The target is Cas2, a CRISPR-associated endoribonuclease, and the binder is a nanobody.

Target sequence: MKNMRCIYVVYDIQDDGLRSNLANILLFYGLHRVQYSVFNGLISMEDKYNLLREINSLSIGKEDKIHIFDLCKNCMSNAIMIGKIDEGKEHIIF

Starting nanobody: EVQLVESGGGLVQPGGSLRLSCAASGFILSNPTMAWFRQAPGKEREFVAESYRGNSTDYGASVVGRFTMSRDDSKNTVYLQMNSLRAEDTAVYYCAAIRPPIFSVTEMYWGQGTLVTVSS

This is the structural model for those sequences.
Amino acid sequence: MKNMRCIYVVYDIQDDGLRSNLANILLFYGLHRVQYSVFNGLISMEDKYNLLREINSLSIGKEDKIHIFDLCKNCMSNAIMIGKIDEGKEHIIF
Amino acid sequence: EVQLVESGGGLVQPGGSLRLSCAASGFILSNPTMAWFRQAPGKEREFVAESYRGNSTDYGASVVGRFTMSRDDSKNTVYLQMNSLRAEDTAVYYCAAIRPPIFSVTEMYWGQGTLVTVSS
Repeated sequence: MKNMRCIYVVYDIQDDGLRSNLANILLFYGLHRVQYSVFNGLISMEDKYNLLREINSLSIGKEDKIHIFDLCKNCMSNAIMIGKIDEGKEHIIF
Repeated sequence: EVQLVESGGGLVQPGGSLRLSCAASGFILSNPTMAWFRQAPGKEREFVAESYRGNSTDYGASVVGRFTMSRDDSKNTVYLQMNSLRAEDTAVYYCAAIRPPIFSVTEMYWGQGTLVTVSS
């Protein structure tokens, strides 16, 4: 059984095409959208590094930002989420 | 320029031990997350170990209990001590570094790899 990591990816990307490309990459790795520019999910360590490589290959603009948070299970279990979560994307993640 | 250079690979018999080194040179922001991966011929790259500065180390399920990762900050070097080696540990071993306080994908680096062969 592979060890899974819980990650959040948070971004602010100006170009519509690049923003859509990033979202598609995140979906491919099994992350799901929890806010307009926030994805979260469980990922294997191998897939985490493959995802980081793909994101690093993006030519982001000067004002663009991509932050990736790698959370332990205890850290994630202590997360506080307020408000609605999109139906169909509310699977238990860890 | 930033480089990660692995060394210490070689031929070893089953049950043997080997220590790999990954030396960082050039400008690297302090305290990167460091990791080891390996790739056997015809297989996808497999996670071996990851260490945050001063914190716990995560190991891949196939190596836990046999491999130990350590750091020597005075030499900008991380090590992978591999014990109880098996034929399935034969692979090219790669070192990777990423910036630890907030993952910045623009600061991810990979080494060129060092070959480990475990055979009689």

The site centres on a target helix bearing M45, E46, K48, Y49, L52, R53, I55 and N56, flanked by strand residues R5 and D70 and loop residues M1, N3 and L58. Numbering is sequential along each chain, not by an antibody scheme. Every structure and binding outcome here comes from computation, with nothing measured. Each variant alters the nanobody and is compared with the parent, the best design so far.

## Variant 1

Problem: Is T33L/E50R/I102Y predicted to improve on the parent? In CDR1, T33 grazes target Y49, while I102 in CDR3 has no lasting partner. E50, in CDR2, lies against target M45 and Y49, hydrogen-bonds to Y49, forms a salt bridge with K48 and sits near the like-charged D70.

Solution: No, it is a predicted step backward, with no reliable placement on the target. Arginine would face target K48 with the same charge, a plausible cause, though three changes share the result.

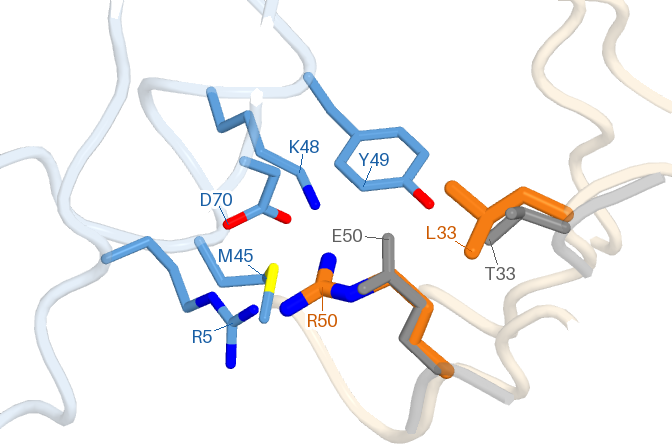
E50R and T33L on the parent's pose near target K48 and Y49, with old side chains gray, new ones orange and target residues blue. In every panel, a dashed line is a polar contact in that particular model; the text goes by what most predictions agree on, which may be fewer bonds.

## Variant 2

Problem: Is E50D/I102N expected to increase affinity? E50 pairs with target K48 and Y49, and I102 has no steady contact.

Solution: No, a decrease is expected, and the pose becomes uncertain. Aspartate keeps the charge but is one carbon shorter, so it may not reach both partners. I102N could also contribute.

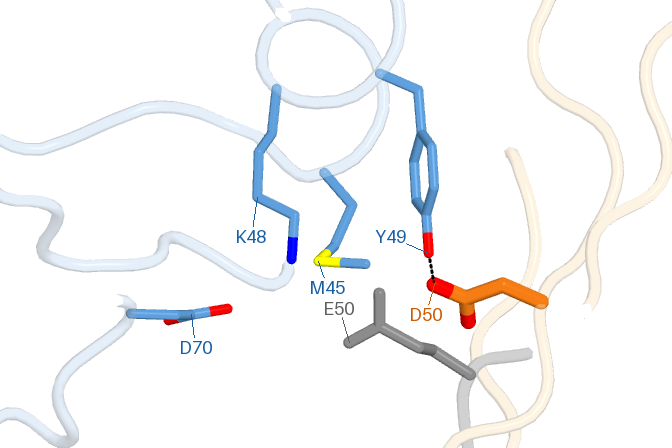
E50D beside target M45, K48, Y49 and D70.

## Variant 3

Problem: Could R99Y/I102L boost binding? Neither CDR3 residue holds on to the target in the parent.

Solution: No, predicted binding falls, and no dependable pose emerges. The contacts do not explain this; perhaps the loop's shape is disturbed.

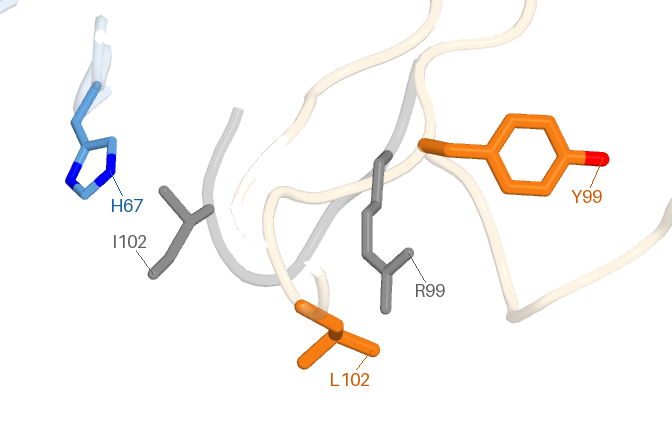
R99Y and I102L on the parent's pose, with target H67.

## Variant 4

Problem: Does F103W/T106N raise, lower or preserve predicted binding? In CDR3, F103 brushes target H67, and T106 makes a backbone hydrogen bond to target N56.

Solution: It is about unchanged. W103 finds no steady partner, and N106 keeps the hydrogen bond, presumably because a backbone bond needs no particular side chain.

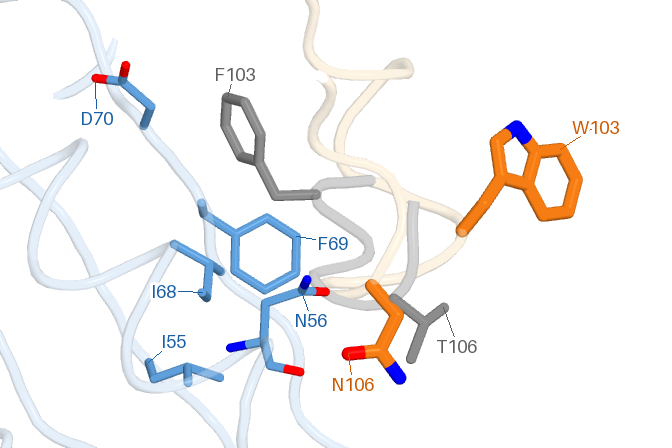
F103W and T106N near target I55, N56 and I68.

## Variant 5

Problem: Is the nanobody predicted to bind worse after A35M/I102Q? The small A35, in CDR1, rests against target Y49, and I102 has no partner.

Solution: Yes, it is predicted to bind worse, and its position is unresolved. Methionine may crowd the space that the tyrosine occupies, although its effect cannot be separated from that of I102Q.

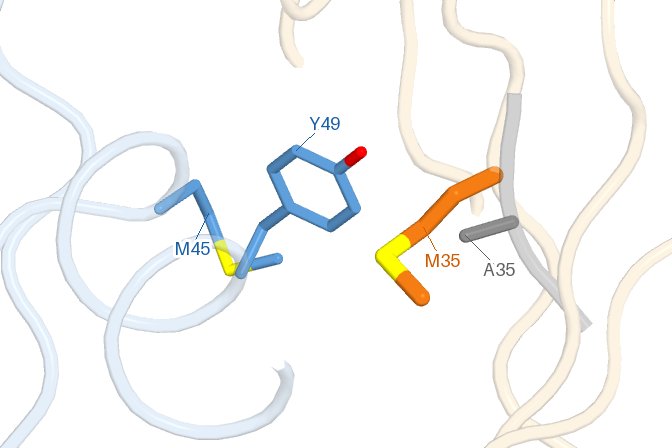
A35M beside target M45 and Y49.

## Variant 6

Problem: Does Y59N/V105G/T106I come out ahead in the predictions? Y59, in CDR2, makes a backbone hydrogen bond to target N3. V105 leans on target N56, to which T106 bonds through its backbone.

Solution: No, it is roughly equal. N59 and G105 only skim their partners, and binder F47 loses its packing against target E46. However, I106 keeps the backbone bond and settles against target L52 and N56, and binder A61 gains a backbone bond to N3. Gains and losses seem to cancel.

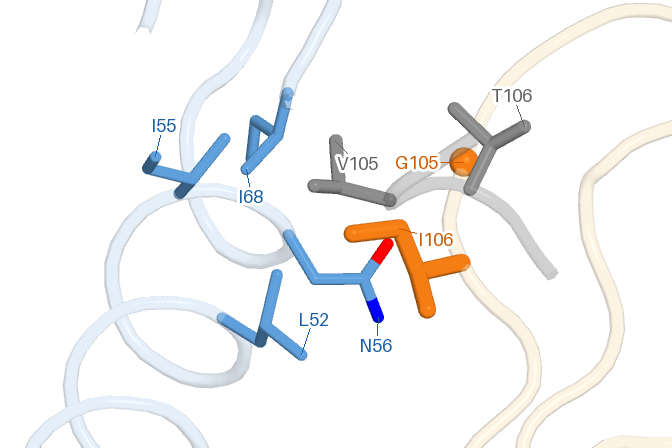
V105G and T106I near target L52, I55 and N56.

## Variant 7

Problem: Should we expect higher affinity from I102S/V105K? I102 makes no regular contact, and V105 rests on target N56.

Solution: No, little change is expected. S102 stays free, while K105 lies along target N56 and hydrogen-bonds to its backbone. Such a bond may earn little if it merely replaces one to water.

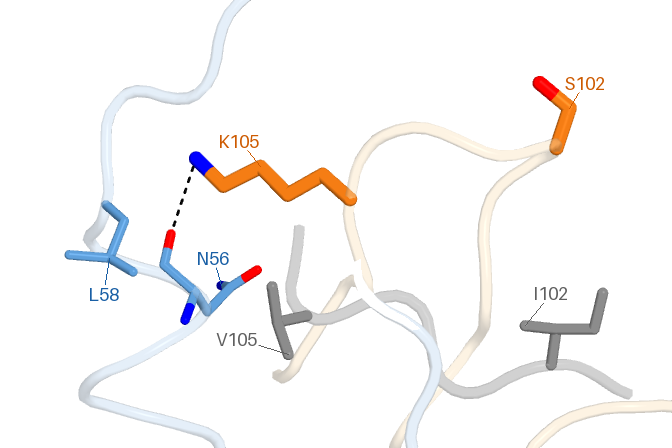
I102S and V105K near target N56 and L58, with the parent laid onto the new pose.

## Variant 8

Problem: Could D58E/I102R/E107M strengthen binding? D58, in CDR2, forms a salt bridge with target R5. I102 is unengaged, and E107, in CDR3, just reaches target N56.

Solution: Yes, predicted binding rises, and this becomes the parent. E58 keeps the salt bridge and also lies against target N3 and hydrogen-bonds to it. M107 covers target L52, I55 and N56, with a backbone bond to N56. Binder I98 now reaches L52 too, while R102 has no steady contact. A longer acid and a nonpolar side chain on a nonpolar patch both plausibly help, but neither is tested alone.

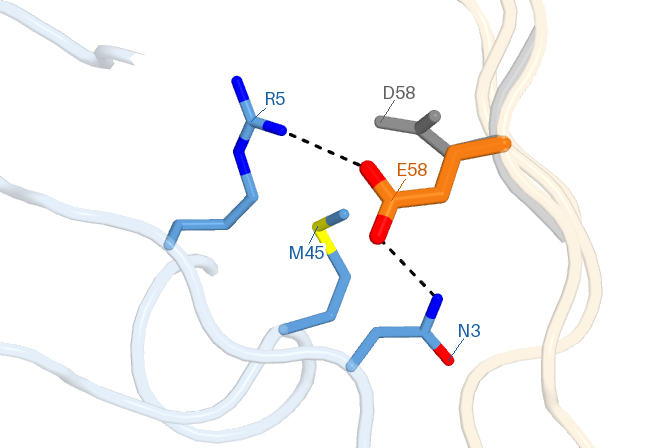
D58E beside target N3, R5 and M45.

## Variant 9

Problem: How would you classify the predicted effect of T33M/I98E/M108D? T33 grazes target Y49. In CDR3, I98 and M108 both press on target Y49 and L52, and M108 also meets R53.

Solution: Binding is greatly decreased in the prediction, with no trustworthy pose. Two acids replace hydrophobic side chains at the centre of the interface, where burying charge is probably costly.

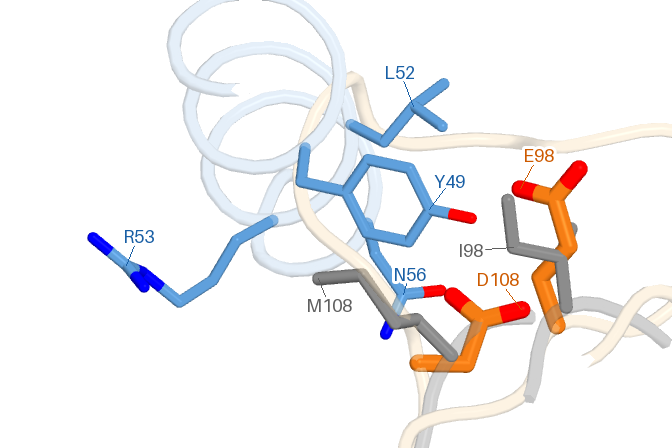
I98E and M108D on the parent's pose, near target Y49, L52 and R53.

## Variant 10

Problem: Does A35I/Y59F/I98L make a worse binder? A35 and I98 flank target Y49, I98 also touches L52, and Y59 bonds through its backbone to target N3.

Solution: Yes, it is predicted to bind far worse and cannot be placed with confidence. All three new residues are nonpolar, so shape may matter around Y49: isoleucine is much bulkier than alanine, and leucine branches differently from isoleucine.

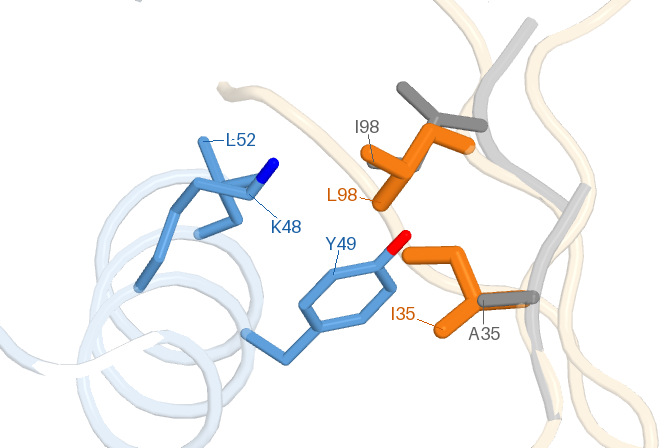
A35I and I98L on the parent's pose, near target K48, Y49 and L52.

## Variant 11

Problem: Is Y59I/P101I a predicted improvement? Y59 has its backbone bond to target N3, and P101, in CDR3, has no steady contact.

Solution: Yes, and both changes pass into the new parent. I59 keeps the bond, I101 remains unengaged, and binder A61 adds a backbone bond to target N3, while I98 slips off target L52. The A61 bond also appears in variant 6 without a net gain, so the contacts explain this only partly.

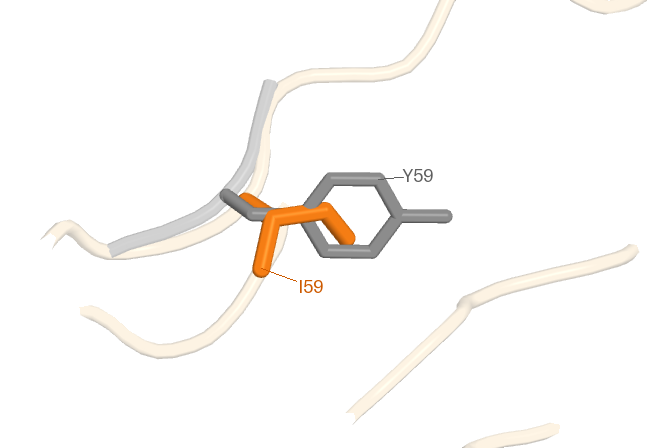
Y59I, with no target residue close enough to be drawn.

## Variant 12

Problem: Is affinity expected to rise with T33A/M107A? T33 lightly touches target Y49. M107 lies on target L52 and N56, with a backbone bond to N56.

Solution: No, a decrease is expected. A33 loses touch, and A107 keeps only the backbone bond. Binder F37, A96 and I98 pick up contacts with target M45, Y49 and L52 respectively, but apparently too little to compensate. This suggests that the methionine side chain matters, though T33A may contribute.

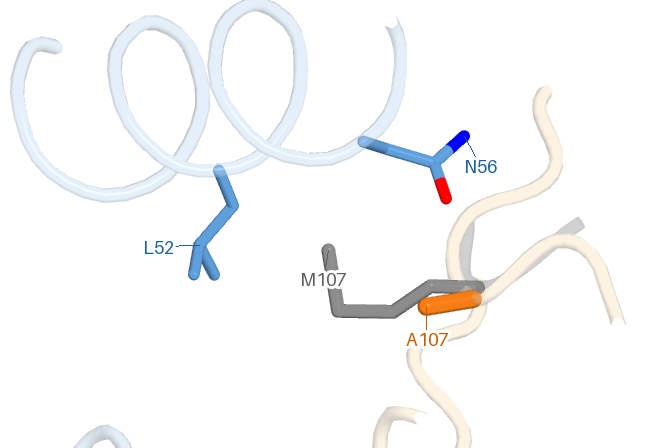
M107A beside target L52 and N56.

## Variant 13

Problem: Might I59T/T106F boost binding? I59 bonds through its backbone to target N3, and T106 now only brushes target N56.

Solution: No, predicted binding is reduced. T59 keeps its bond, and F106 gains packing against target L52 and N56 plus a backbone bond to N56. The contacts do not account for the loss, so added contact is no guarantee of a better design.

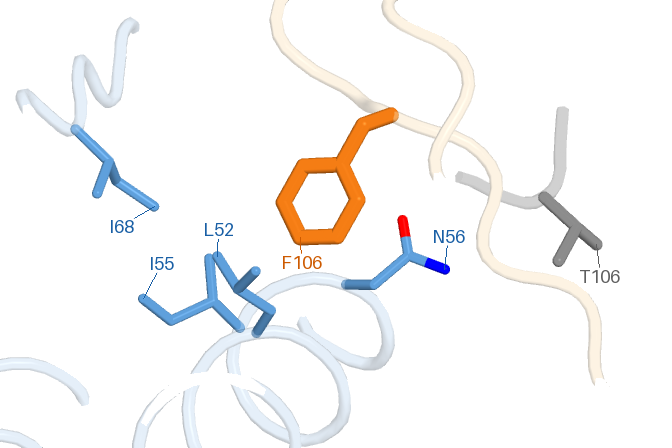
T106F near target L52, I55 and N56, with the parent laid onto the new pose.

## Variant 14

Problem: Is predicted binding increased, decreased or unchanged by E50F/I98D? E50 engages target M45, K48 and Y49, and I98 rests on Y49.

Solution: It is sharply decreased, and the pose is indeterminate. Phenylalanine can make neither the salt bridge nor the hydrogen bond, and aspartate puts a charge on a nonpolar contact. Either could be responsible.

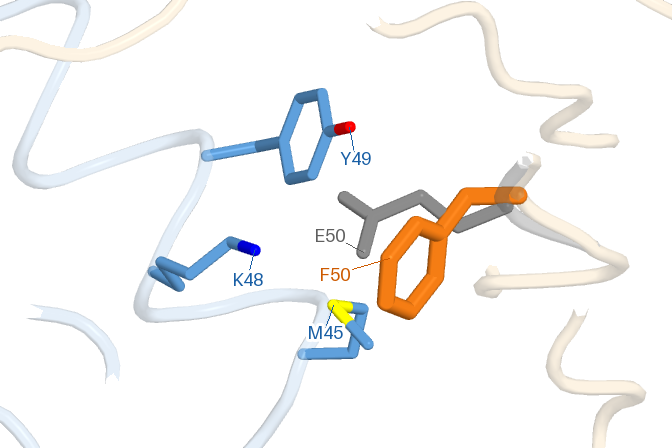
E50F on the parent's pose, near target M45, K48 and Y49.

## Variant 15

Problem: Is E58L/I59Y/M108F modelled to bind worse than the parent? E58 engages target N3 and R5, I59 bonds to N3 through its backbone, and M108 spans target Y49, L52 and R53.

Solution: Yes, far worse, with no credible pose. Earlier parents accommodate Y59, so suspicion falls mainly on the other changes. Leucine forfeits the polar bonds, and a rigid ring may not fit where flexible methionine does.

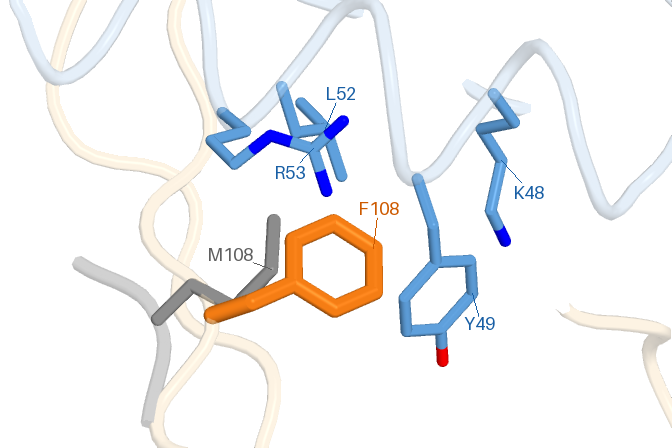
M108F on the parent's pose, near target Y49, L52 and R53.

## Variant 16

Problem: Do the predictions put R102L/M107A/M108L above the parent? In this parent, R102 hydrogen-bonds to target N56. M107 contacts target L52 and N56, and M108 contacts Y49, L52 and R53.

Solution: No, it is a large step backward, and the nanobody finds no settled position. The changes remove a hydrogen-bonding side chain and shorten both methionines, probably loosening the hold of CDR3 on the helix.

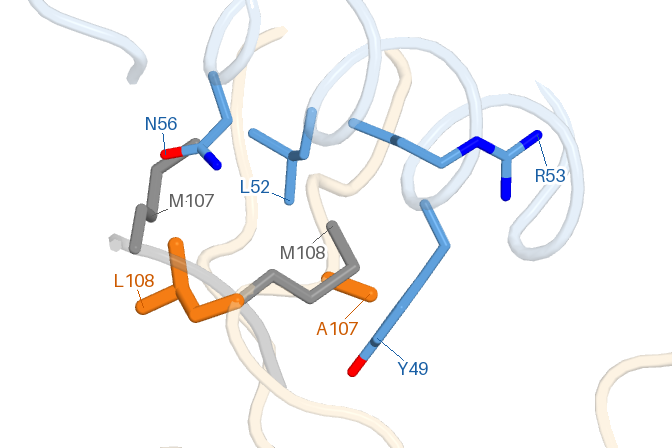
M107A and M108L on the parent's pose, near target Y49, L52, R53 and N56.

## Variant 17

Problem: Is E50F/V105N expected to increase affinity? E50 holds target K48 and Y49, while V105 now makes only glancing contact with target N56.

Solution: No, a large decrease is expected, without a reliable pose. Variants with glycine or lysine at 105 hold level, whereas every variant replacing E50 falls back. Loss of the glutamate is therefore the likelier cause.

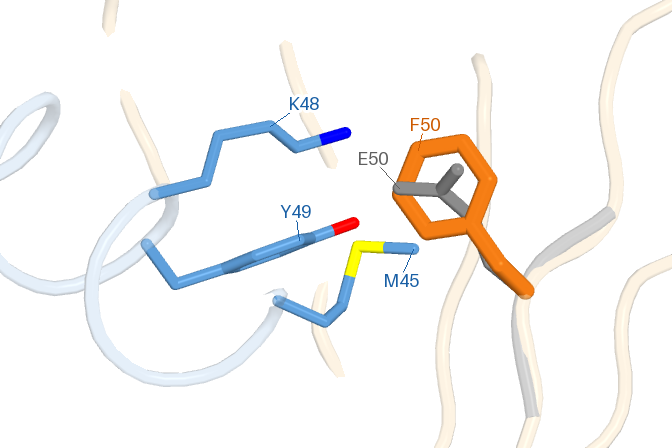
E50F near target M45, K48 and Y49, overlaid on the parent's pose.

## Variant 18

Problem: Could I28T/T106P enhance binding? I28, in CDR1, has no steady target contact, and T106 just brushes target N56.

Solution: Yes, predicted binding improves, and this becomes the parent. T28 remains unengaged and P106 still only brushes N56, so the contacts offer no explanation. Proline may steady the loop next to M107, but that is conjecture.

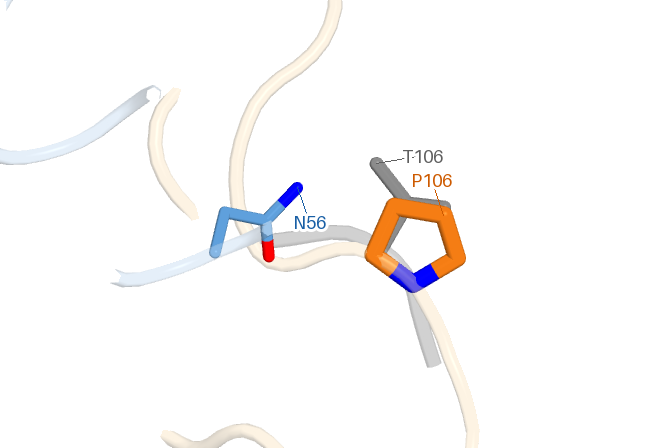
T106P beside target N56.

## Variant 19

Problem: Which way does S56R/I98A/P100L move predicted binding? Binder S56, in CDR2, and P100, in CDR3, have no lasting contacts. I98 sits against target Y49 and L52.

Solution: It is decreased. R56 forms a salt bridge with target D70 but approaches the like-charged R5. L100 meets target L52 and I68, with a backbone-to-backbone bond to I68. Meanwhile, A98 scarcely reaches its partners, and binder R102 and M107 lose their packing on target N56 and L52 respectively. The new contacts seem not to repay the weakened centre.

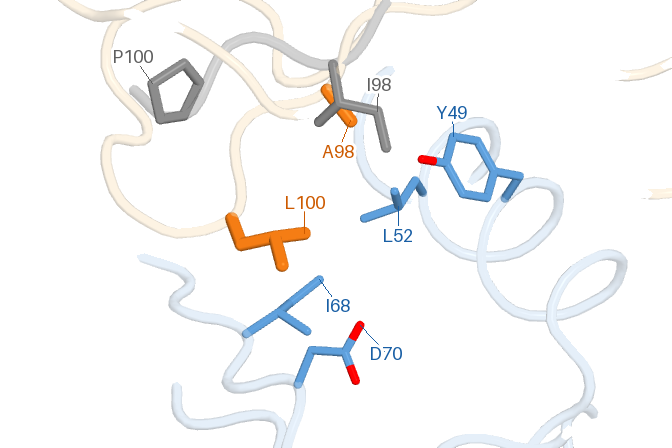
I98A and P100L near target Y49, L52, I68 and D70.

## What the target asks of a binder

The best design is variant 18, carrying I28T/D58E/Y59I/P101I/I102R/T106P/E107M. It is predicted to bind far better than the start, with moderate confidence in its modelled interface.

Final nanobody: EVQLVESGGGLVQPGGSLRLSCAASGFTLSNPTMAWFRQAPGKEREFVAESYRGNSTEIGASVVGRFTMSRDDSKNTVYLQMNSLRAEDTAVYYCAAIRPIRFSVPMMYWGQGTLVTVSS

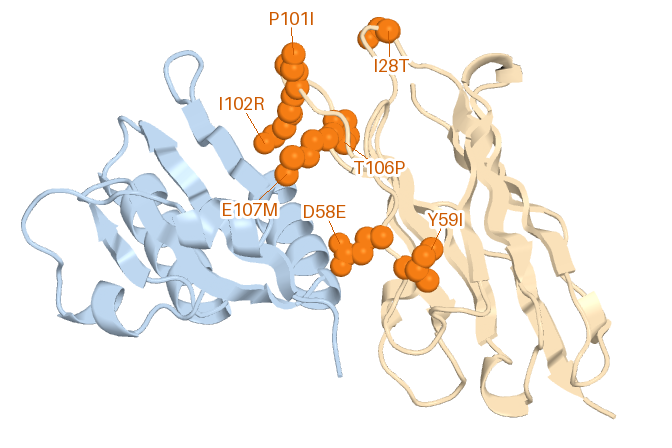
The final complex, with the target pale blue, the binder pale orange and the side chains that differ from the start shown as orange spheres.

The predictions favor a close, mostly nonpolar fit around target Y49 and L52. That means a small A35, isoleucine at 98 and flexible methionine at 108, supported by framework F37 and W110, with F47 against target M45 and E46. Methionine at 107 extends this cover over target L52, I55 and N56.

They also favor glutamate at binder 50, for target K48 and Y49, and at 58, for target R5 and N3. Binder I59 and A61 hold N3 through their backbones, and R102 bonds to the backbone of target N56 and L58. Binder positions 103, 105 and 106 appear more permissive.

Since every change comes in combination, these preferences remain inferences. The predictions argue against added bulk at 35, acids at 98 or 108, replacing E50, trimming I98 or the methionines, and giving up central packing for new contacts at the edge.